A helical minibinder against a DUF943 family protein

The target was a DUF943 family protein from Enterobacterales, possibly a single domain of it. Its binding site was formed largely by loops, with contributions from helices and strands, and mixed hydrophobic side chains with charged ones.

Target sequence: MRIFKATIMALIFGAFYMSYTVYMRQGYINKIYQTTEHSEIWSKDCKSTVILVDNVPLSHYSQKKFWQKNSKEIIEKWNPFTDECDDVLFVKNNIGYIKHSGDVKYWIADDEICLNGSIGGCISWDDRLFYVGLKESTLGSDITGEVNGKPIYIRFIDQGN

Starting binder, 85 residues: SQEEIEARREFLLDMQDIIDQMIDDIHKQKRAIDAVAEATGDTESPSMKKAQQDLEDSKAELQKAFAEHDILVAEFKAFVPAVNS

Predicted structure:
Amino acid sequence: MRIFKATIMALIFGAFYMSYTVYMRQGYINKIYQTTEHSEIWSKDCKSTVILVDNVPLSHYSQKKFWQKNSKEIIEKWNPFTDECDDVLFVKNNIGYIKHSGDVKYWIADDEICLNGSIGGCISWDDRLFYVGLKESTLGSDITGEVNGKPIYIRFIDQGN
Amino acid sequence: SQEEIEARREFLLDMQDIIDQMIDDIHKQKRAIDAVAEATGDTESPSMKKAQQDLEDSKAELQKAFAEHDILVAEFKAFVPAVNS
């Protein structure tokens, strides 16, 4: 039946269009938060930059492109890499109400990281997208650029999707 | 020596990465348990009870890893000034 074939073709094109629009999402920076804390492991102050992302890019390819597209502006305005211990964390913009009250910079309990003082809220551990930093991770990382002659590393966070 | 400081720092950073992986694994275990419970209604079978116990064991191992990491960081904090002074 020609109607049956047309229906199947419409479903195939619809599925392809949906997949294309989801995987090619461009992403937008919503807010940037920055804090400096003393690291006992590094024996110095380390800068942490957290970037909330809307319309989240879902693939590793689109996440890397999102960083590359925005990296010049982020580096120029926020100077996130002044020391080797500094890093940038990209997260889905799902900031909810504060569930934990206290002076815990990164409190990890079950499902949440709370960013007290900077944004007044918590992010889910599952909302992390990728890290960018100057130190290669033992969990694996790719090179995505350079600053002051040092490679910039990107580490994708695979949350079991 | 400065070489010893760098070696101990690298070890502590590697341990922190391993702890992060343990947290990730716990989240995966919980999501898997929750998915089975939602799809089937099974919360009481021997395989489900084993999975729930494995999750609790993993949380206990994470707490031990946090405690050990805190001790080693405190010892390192004391070690760095002694070497540099």
């Amino acid at each position: 039946m020609r109607i049956f074939k047309a229906t199947i073709m419409a479903l195939i094109f619809g599925a392809f269009y949906m997949s294309y629009t989801v995987y090619m999402r461009q992403g937008y920076i919503n807010k940037i938060y920055q804090t400096t804390e003393h690291s006992e492991i590094w024996s110095k102050d380390c800068k942490s930059t957290v970037i909330l992302v809307d319309n989240v890019p879902l693939s590793h390819y689109s996440q890397k492109k999102f960083w590359q597209k925005n990296s010049k502006e982020i580096i120029e305005k926020w100077n996130p890499f002044t020391d080797e211990c500094d890093d940038v964390l990209f997260v889905k913009n799902n900031i909810g109400y504060i569930k934990h009250s206290g002076d815990v910079k990164y409190w990890i309990a079950d499902d949440e990281i709370c960013l007290n003082g900077s944004i007044g809220g918590c992010i889910s551990w599952d909302d992390r997208l990728f890290y960018v930093g100057l130190k290669e991770s033992t969990l694996g990382s790719d090179i995505t650029g350079e600053v002051n002659g040092k490679p910039i590393y990107i580490r994708f966070i695979d949350q079991g999707n | 020596s400065q070489e010893e400081i760098e070696a101990r720092r690298e070890f502590l950073l590697d341990m922190q990465d391993i702890i992060d992986q343990m947290i990730d694994d716990i989240h995966k275990q919980k999501r898997a348990i929750d998915a089975v419970a939602e799809a089937t209604g099974d919360t009481e079978s021997p395989s489900m009870k084993k999975a729930q116990q494995d999750l609790e064991d993993s949380k206990a191992e994470l707490q031990k890893a946090f405690a050990e990491h805190d001790i080693l960081v405190a010892e390192f904090k004391a070690f760095v000034p002694a070497v540099n002074s």

In the starting model, the binder's first helix lay along this site. At one end, binder R9, L12 and L13 gathered around target I41, joined by V73 and F76 from the second helix. The middle of the first helix passed target T138 and L139, and its later turns met target W125, D126 and R128.

All structures and outcomes here were computed, with each verdict resting on a predicted interface and none on an assay. Each variant was made from the running best and compared with it.

Variant 1. R9M, D20M and R31L, all in the first helix, gave a large predicted loss. Binder R9 had hydrogen-bonded to the backbone of target I41 and rested against I41 and W42. Binder D20 had touched target W125, and R31 had formed a salt bridge with target D126. The hydrophobic replacements could not reproduce the arginines' polar bonds, but no reliable complex emerged to show which change mattered. The starting design remained the running best.

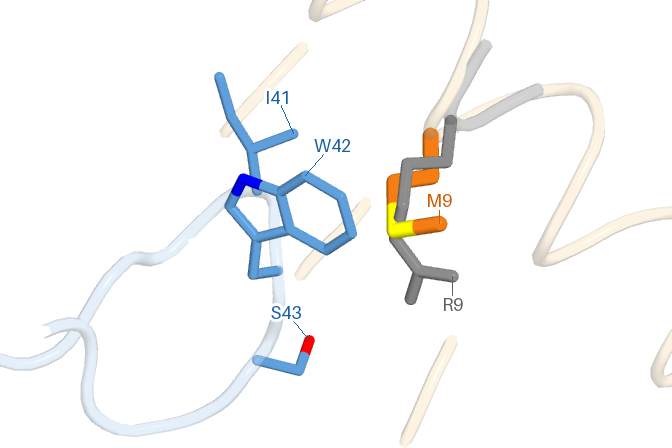
Binder R9M beside target I41, W42 and S43, with the old side chain in gray, the new one in orange and target residues in blue. Only one of the repeated predictions is pictured each time, with dashes for its possible hydrogen bonds; the text goes by what most predictions agree on, which may be fewer bonds.

Variant 2. With L13S, D14S and R31L, computed binding went down sharply. Binder L13 had nestled among target I41, W42 and K135, while D14 had lain against target T138. The model could no longer place the binder with confidence. A small, polar serine would cover the hydrophobic patch poorly compared with leucine, although that effect was not separated from the other two mutations.

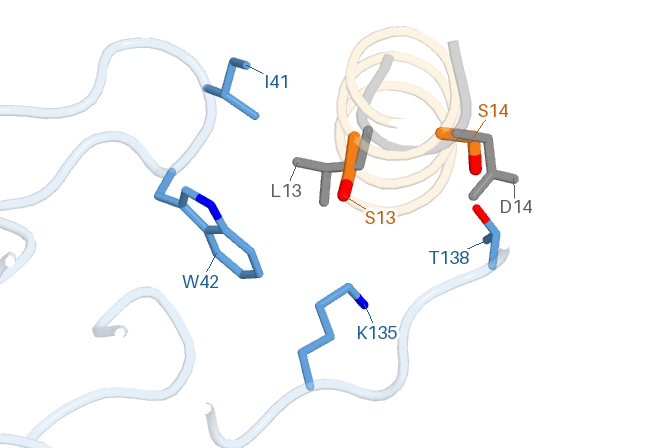
Binder L13S and D14S with target I41, W42, K135 and T138.

Variant 3. The combination of R9Y, L13I and D14K underperformed badly in silico. It altered both binder residues that touched target W42 and reversed the charge beside target T138, leaving the binding arrangement uncertain. Isoleucine kept position 13 hydrophobic, so that property alone was evidently insufficient to hold this combination in place.

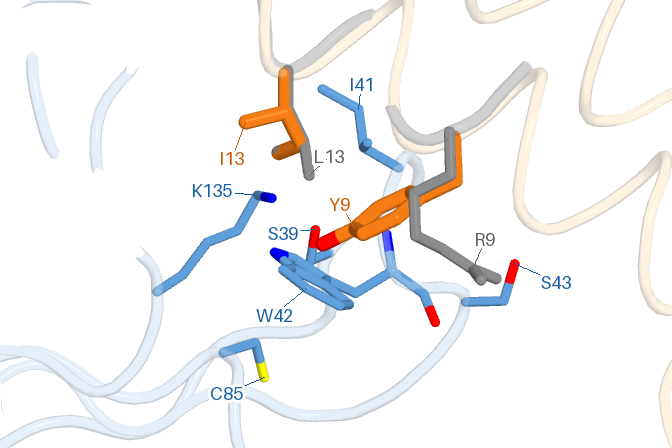
Binder R9Y and L13I, overlaid on the earlier design's pose, near target I41, W42, S43 and K135.

Variant 4. K30L alone left computed binding essentially unchanged. Neither lysine nor leucine at this position, late in the first helix, made a lasting contact with the target, which probably explains the indifference. The mutation was not kept.

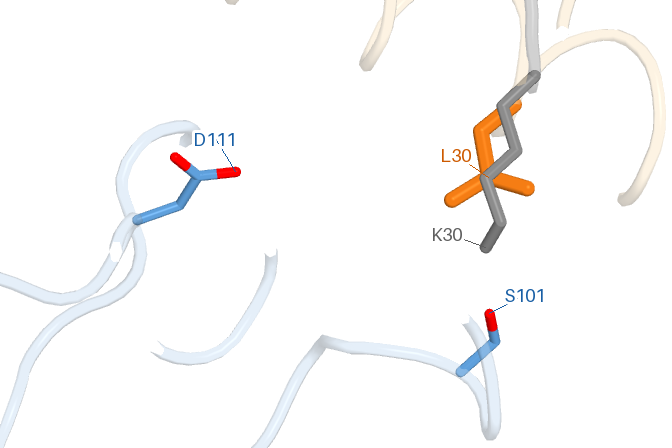
Binder K30L with target S101 and D111.

Variant 5. Three tyrosine mutations, L13Y, I23Y and K30Y, made the design much less likely to bind, by the model. Binder L13 had fitted against target I41 and W42, and binder I23 against target I108 and W125. Bulky rings may have crowded places that suited smaller aliphatic groups, but there was no dependable structure in which to check this.

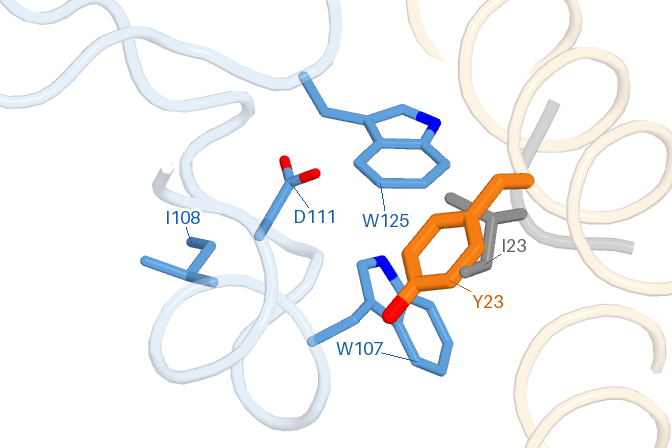
Binder I23Y among target W107, I108, D111 and W125.

Variant 6. After L12F, I23G and K28R, the modelled interface deteriorated. Binder F12 retained the contact with target I41, and R28 hydrogen-bonded to the backbone of target D158, a residue the lysine had only brushed. Binder D20 also gained a salt bridge with target R155. Glycine at 23, however, gave up the isoleucine's packing against target I108 and W125 and merely grazed I113 and W125. That lost surface, along with glycine's poor support for a helix, plausibly outweighed the new polar bonds.

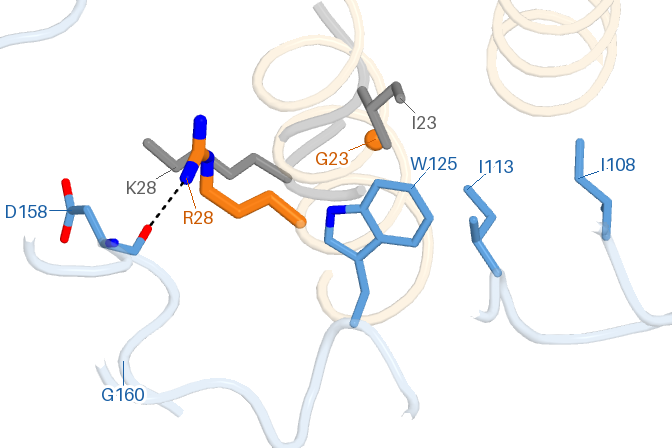
Binder K28R and I23G with target I108, I113, W125, D158 and G160.

Variant 7. Q16K performed about as well in silico as the running best. Glutamine and lysine alike only skimmed target I41 from the first helix. Contacts appeared elsewhere, between binder Q21 and target L139, binder K28 and target G160, and binder K30 and target D103, the last a salt bridge. These additions brought no evident benefit, and the mutation was dropped.

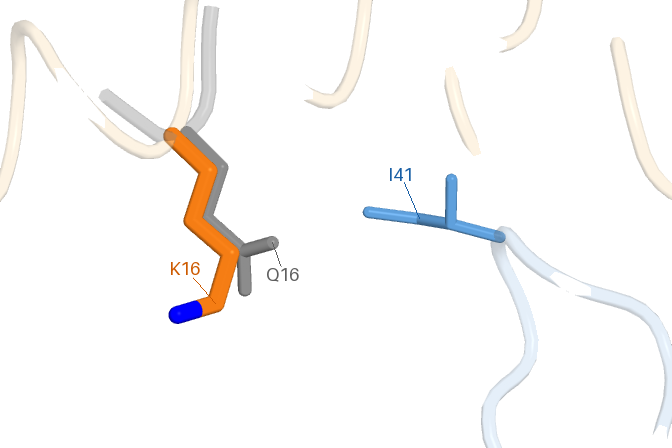
Binder Q16K next to target I41.

Variant 8. L13A, together with V73I and K77Y in the second helix, produced a steep predicted loss. All three positions had faced the target loop running from E40 to W42. Alanine removed most of the side chain that covered target I41 and W42, isoleucine added bulk beside I41, and tyrosine lacked the charge with which binder K77 had paired with target E40. Any of these could have contributed to the model's failure to settle on a complex.

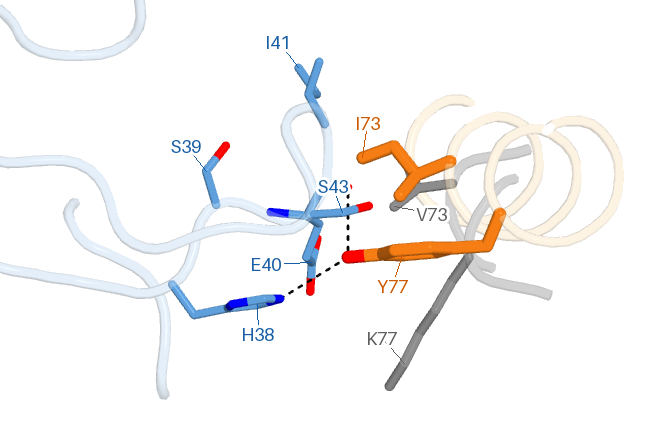
Binder K77Y and V73I near target H38, S39, E40, I41 and S43.

Variant 9. On its own, R31L made no appreciable difference to computed binding. The arginine's salt bridge with target D126 and hydrogen bond to the backbone of target Q159 gave way to a glancing contact with Q159. Meanwhile, binder D20 paired with target R155 and binder Q21 met target L139, perhaps in compensation. The mutation was not retained, but it suggested that the large losses in variants 1 and 2 had depended on the accompanying mutations.

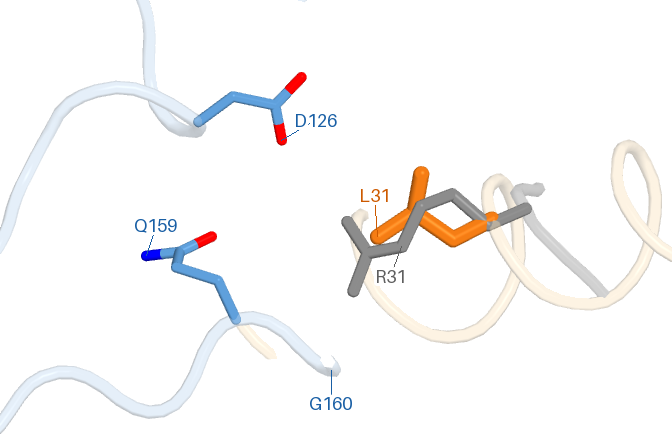
Binder R31L with target D126, Q159 and G160.

Variant 10. Q16E, H27D and K28L sent computed binding down. Binder H27 had lain against target D110, D111 and W125 and hydrogen-bonded to D126. Aspartate instead put a negative charge close to target D126, making repulsion a likely contributor. Binder L28 found no stable partner, and R31 lost its hydrogen bond to target Q159. Closer packing of binder E16 against target I41 and new contacts elsewhere did not make up the difference.

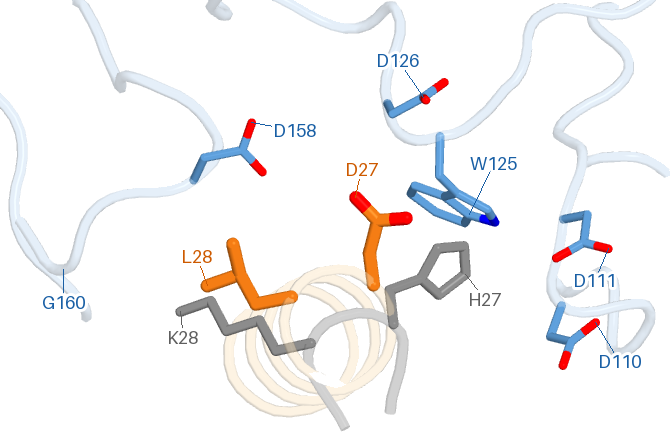
Binder H27D and K28L with target D110, D111, W125, D126, D158 and G160.

Variant 11. With R9D, D20Y and I23W, the modelled interface deteriorated severely. A short, acidic side chain replaced the arginine that had reached target I41 and W42, and two large rings replaced the binder residues flanking target W125. No trustworthy arrangement resulted, so both the missing arginine and crowding near the tryptophan remained possible causes.

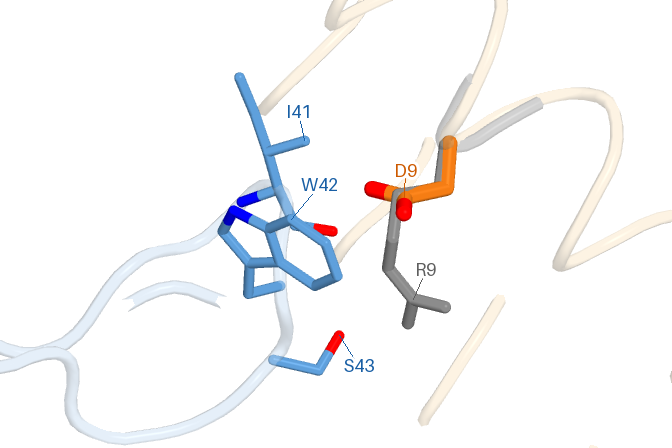
Binder R9D, overlaid on the earlier design's pose, beside target I41, W42 and S43.

Variant 12. The single mutation R9L caused a large predicted loss. Leucine offered a hydrophobic surface for target I41 and W42, yet the binder no longer docked convincingly. This isolated the importance of binder R9. The likely reason is that arginine combines a long chain for packing with a tip that donates a hydrogen bond to the target backbone, whereas leucine has neither the reach nor the donor.

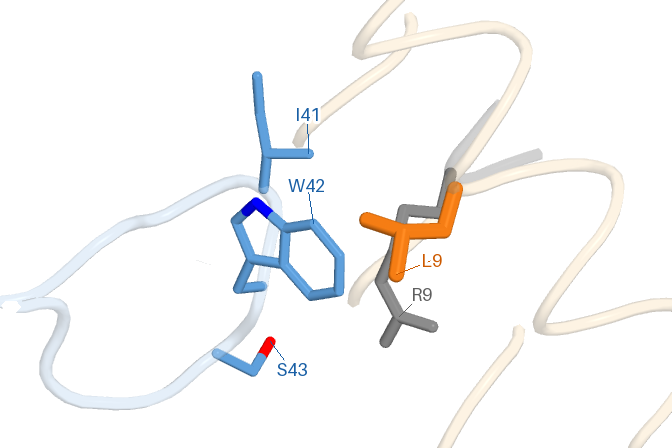
Binder R9L with target I41, W42 and S43.

Variant 13. H27I outperformed the starting design in silico. The histidine's hydrogen bond to target D126 and contacts with D110 and D111 were exchanged for isoleucine packing against target W125, D126 and Q159. The binder shifted, so that its D24 hydrogen-bonded to target Q159 instead of W125, its D20 paired with target R155, and its Q21 reached target L139. A compact hydrophobic group seemingly suited the surface beside the tryptophan, although the repositioning may also have helped. This variant became the running best.

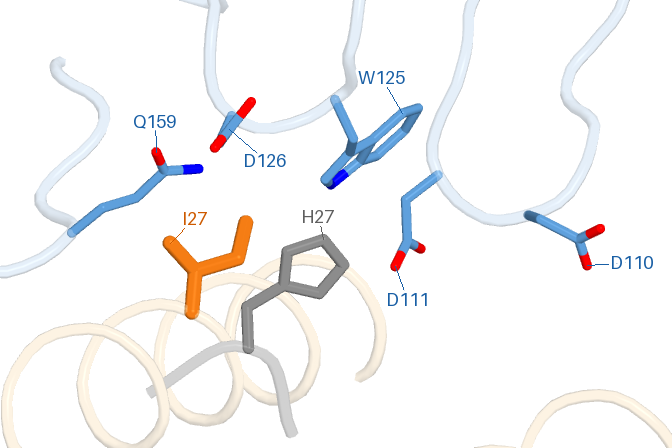
Binder H27I among target D110, D111, W125, D126 and Q159.

Variant 14. Adding D14Y, K30L and Q52R to the H27I design made it far less likely to bind, by the model. Binder D14 had touched target T138, while K30 and the second-helix residue Q52 had no persistent target partners. The variant could not be positioned reliably, and those sparse earlier contacts did not explain so large an effect.

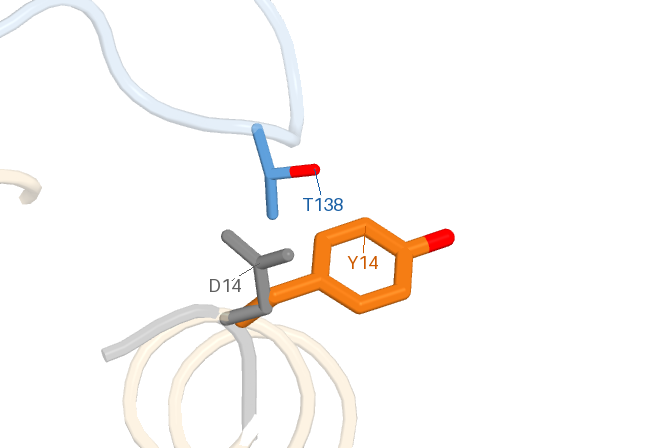
Binder D14Y, overlaid on the earlier design's pose, next to target T138.

Variant 15. K30L, now the only addition to H27I, underperformed in silico. Where lysine had made no regular contact, leucine lay against target D110 and D111. Binder L62 and F66 gained contacts with target I108 and Y106, respectively, while binder D17 lost its packing against target T138. A hydrophobic group may have been a poor neighbor for two carboxylates. The same mutation had been neutral in variant 4, where it did not engage them, so its cost appeared to depend on how the binder sat.

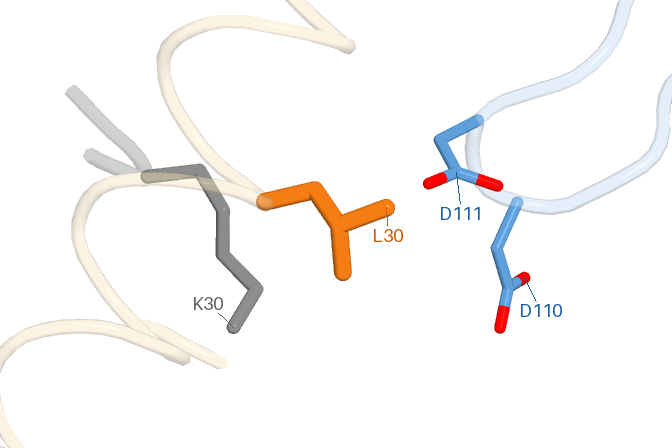
Binder K30L beside target D110 and D111.

Variant 16. When R9Y was introduced alone, computed binding went down steeply. The arginine's hydrogen bond and packing at target I41 and W42 gave way to an ill-defined complex. Even a large side chain with a hydroxyl donor failed to substitute, which suggested that this loop favored arginine's particular shape, flexibility or charge.

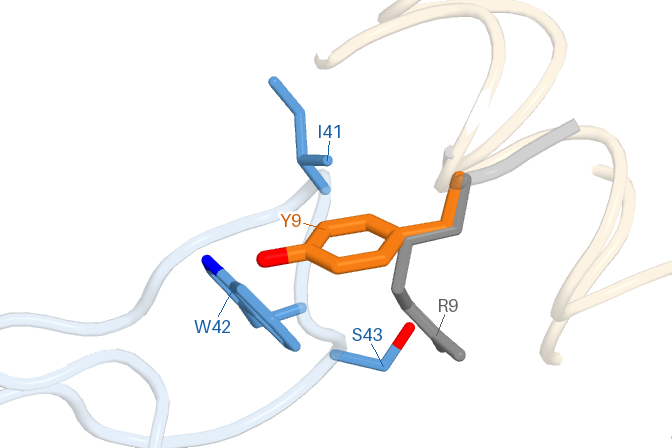
Binder R9Y, overlaid on the earlier design's pose, with target I41, W42 and S43.

Variant 17. D14Y, D20E and Q21Y, in the middle of the first helix, yielded a predicted gain. Binder E20 kept the salt bridge with target R155 and also lay against W125 and Y131, plausibly thanks to its extra methylene group. Binder Y14 and Y21 retained their predecessors' partners, target T138 and L139, while offering broader surfaces. The hydrogen bond from binder D17 moved from target S137 to T138. No single mutation could be credited, although Y14 was clearly tolerated here despite its presence in variant 14. All three were carried into the running best.

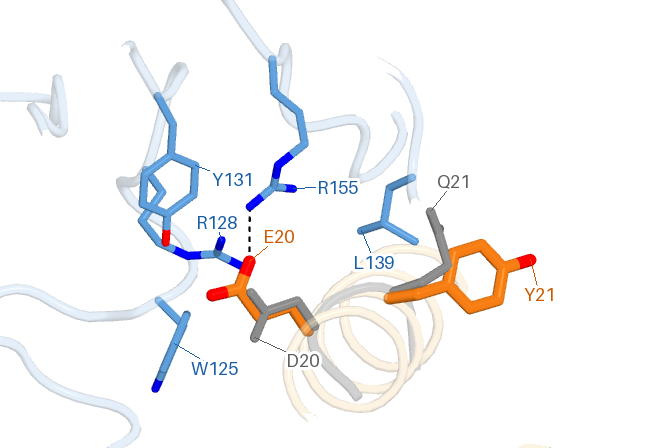
Binder D20E and Q21Y with target W125, R128, Y131, L139 and R155.

Variant 18. F66E, in the second helix, brought neither a predicted gain nor a loss of any note. Neither side chain engaged the target consistently, which may be why such a drastic chemical change mattered so little. The running best kept F66.

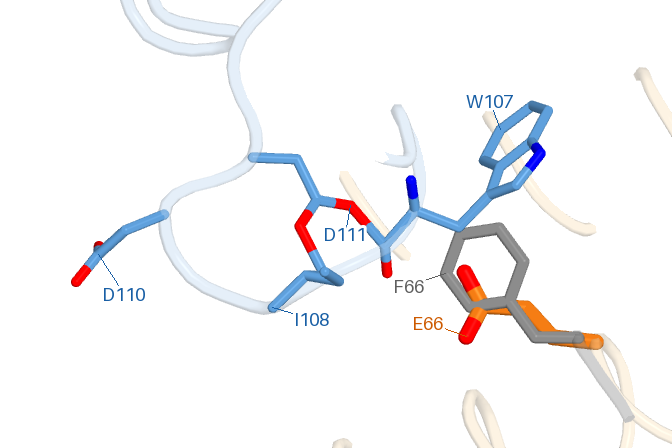
Binder F66E with target W107, I108, D110 and D111.

The best design overall was variant 17, carrying D14Y, D20E, Q21Y and H27I. It far outperformed the starting design in silico, and its interface was predicted with confidence.

Final binder sequence: SQEEIEARREFLLYMQDIIEYMIDDIIKQKRAIDAVAEATGDTESPSMKKAQQDLEDSKAELQKAFAEHDILVAEFKAFVPAVNS

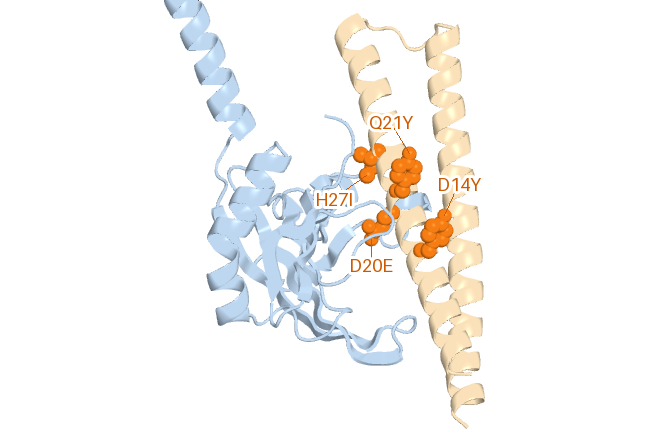
The whole final complex, with the target in pale blue, the binder in pale orange and the side chains that differ from the start as orange spheres.

At the target's I41 and W42, the predictions favored arginine at binder position 9, providing both packing and a hydrogen bond to the backbone. Around it, the best design retained hydrophobic L12, L13, V73 and F76, bordered by salt bridges from binder E10 to target K135 and binder K77 to target E40. Every variant that replaced L13 suffered a large predicted loss, though none changed it alone.

Along the middle of the helix, the predictions favored, as a set, tyrosines at 14 and 21 against target T138 and L139 and glutamate at 20 reaching target W125, Y131 and R155. Binder D17 supplied hydrogen bonds to target T138, and binder D24 a salt bridge to target R128. Beside target W125, the preference was for aliphatic side chains at 23 and 27, with isoleucine at 27 supported by a single mutation. Changes at 16, 31 and 66 mattered little when made singly.

The predictions argued most directly against replacing R9, and against leucine at 30 once I27 was present. With less certainty, because the evidence came from combined mutations, they also disfavored replacing L13, putting glycine or a large aromatic ring at 23, and placing a negative charge at 27 beside target D126.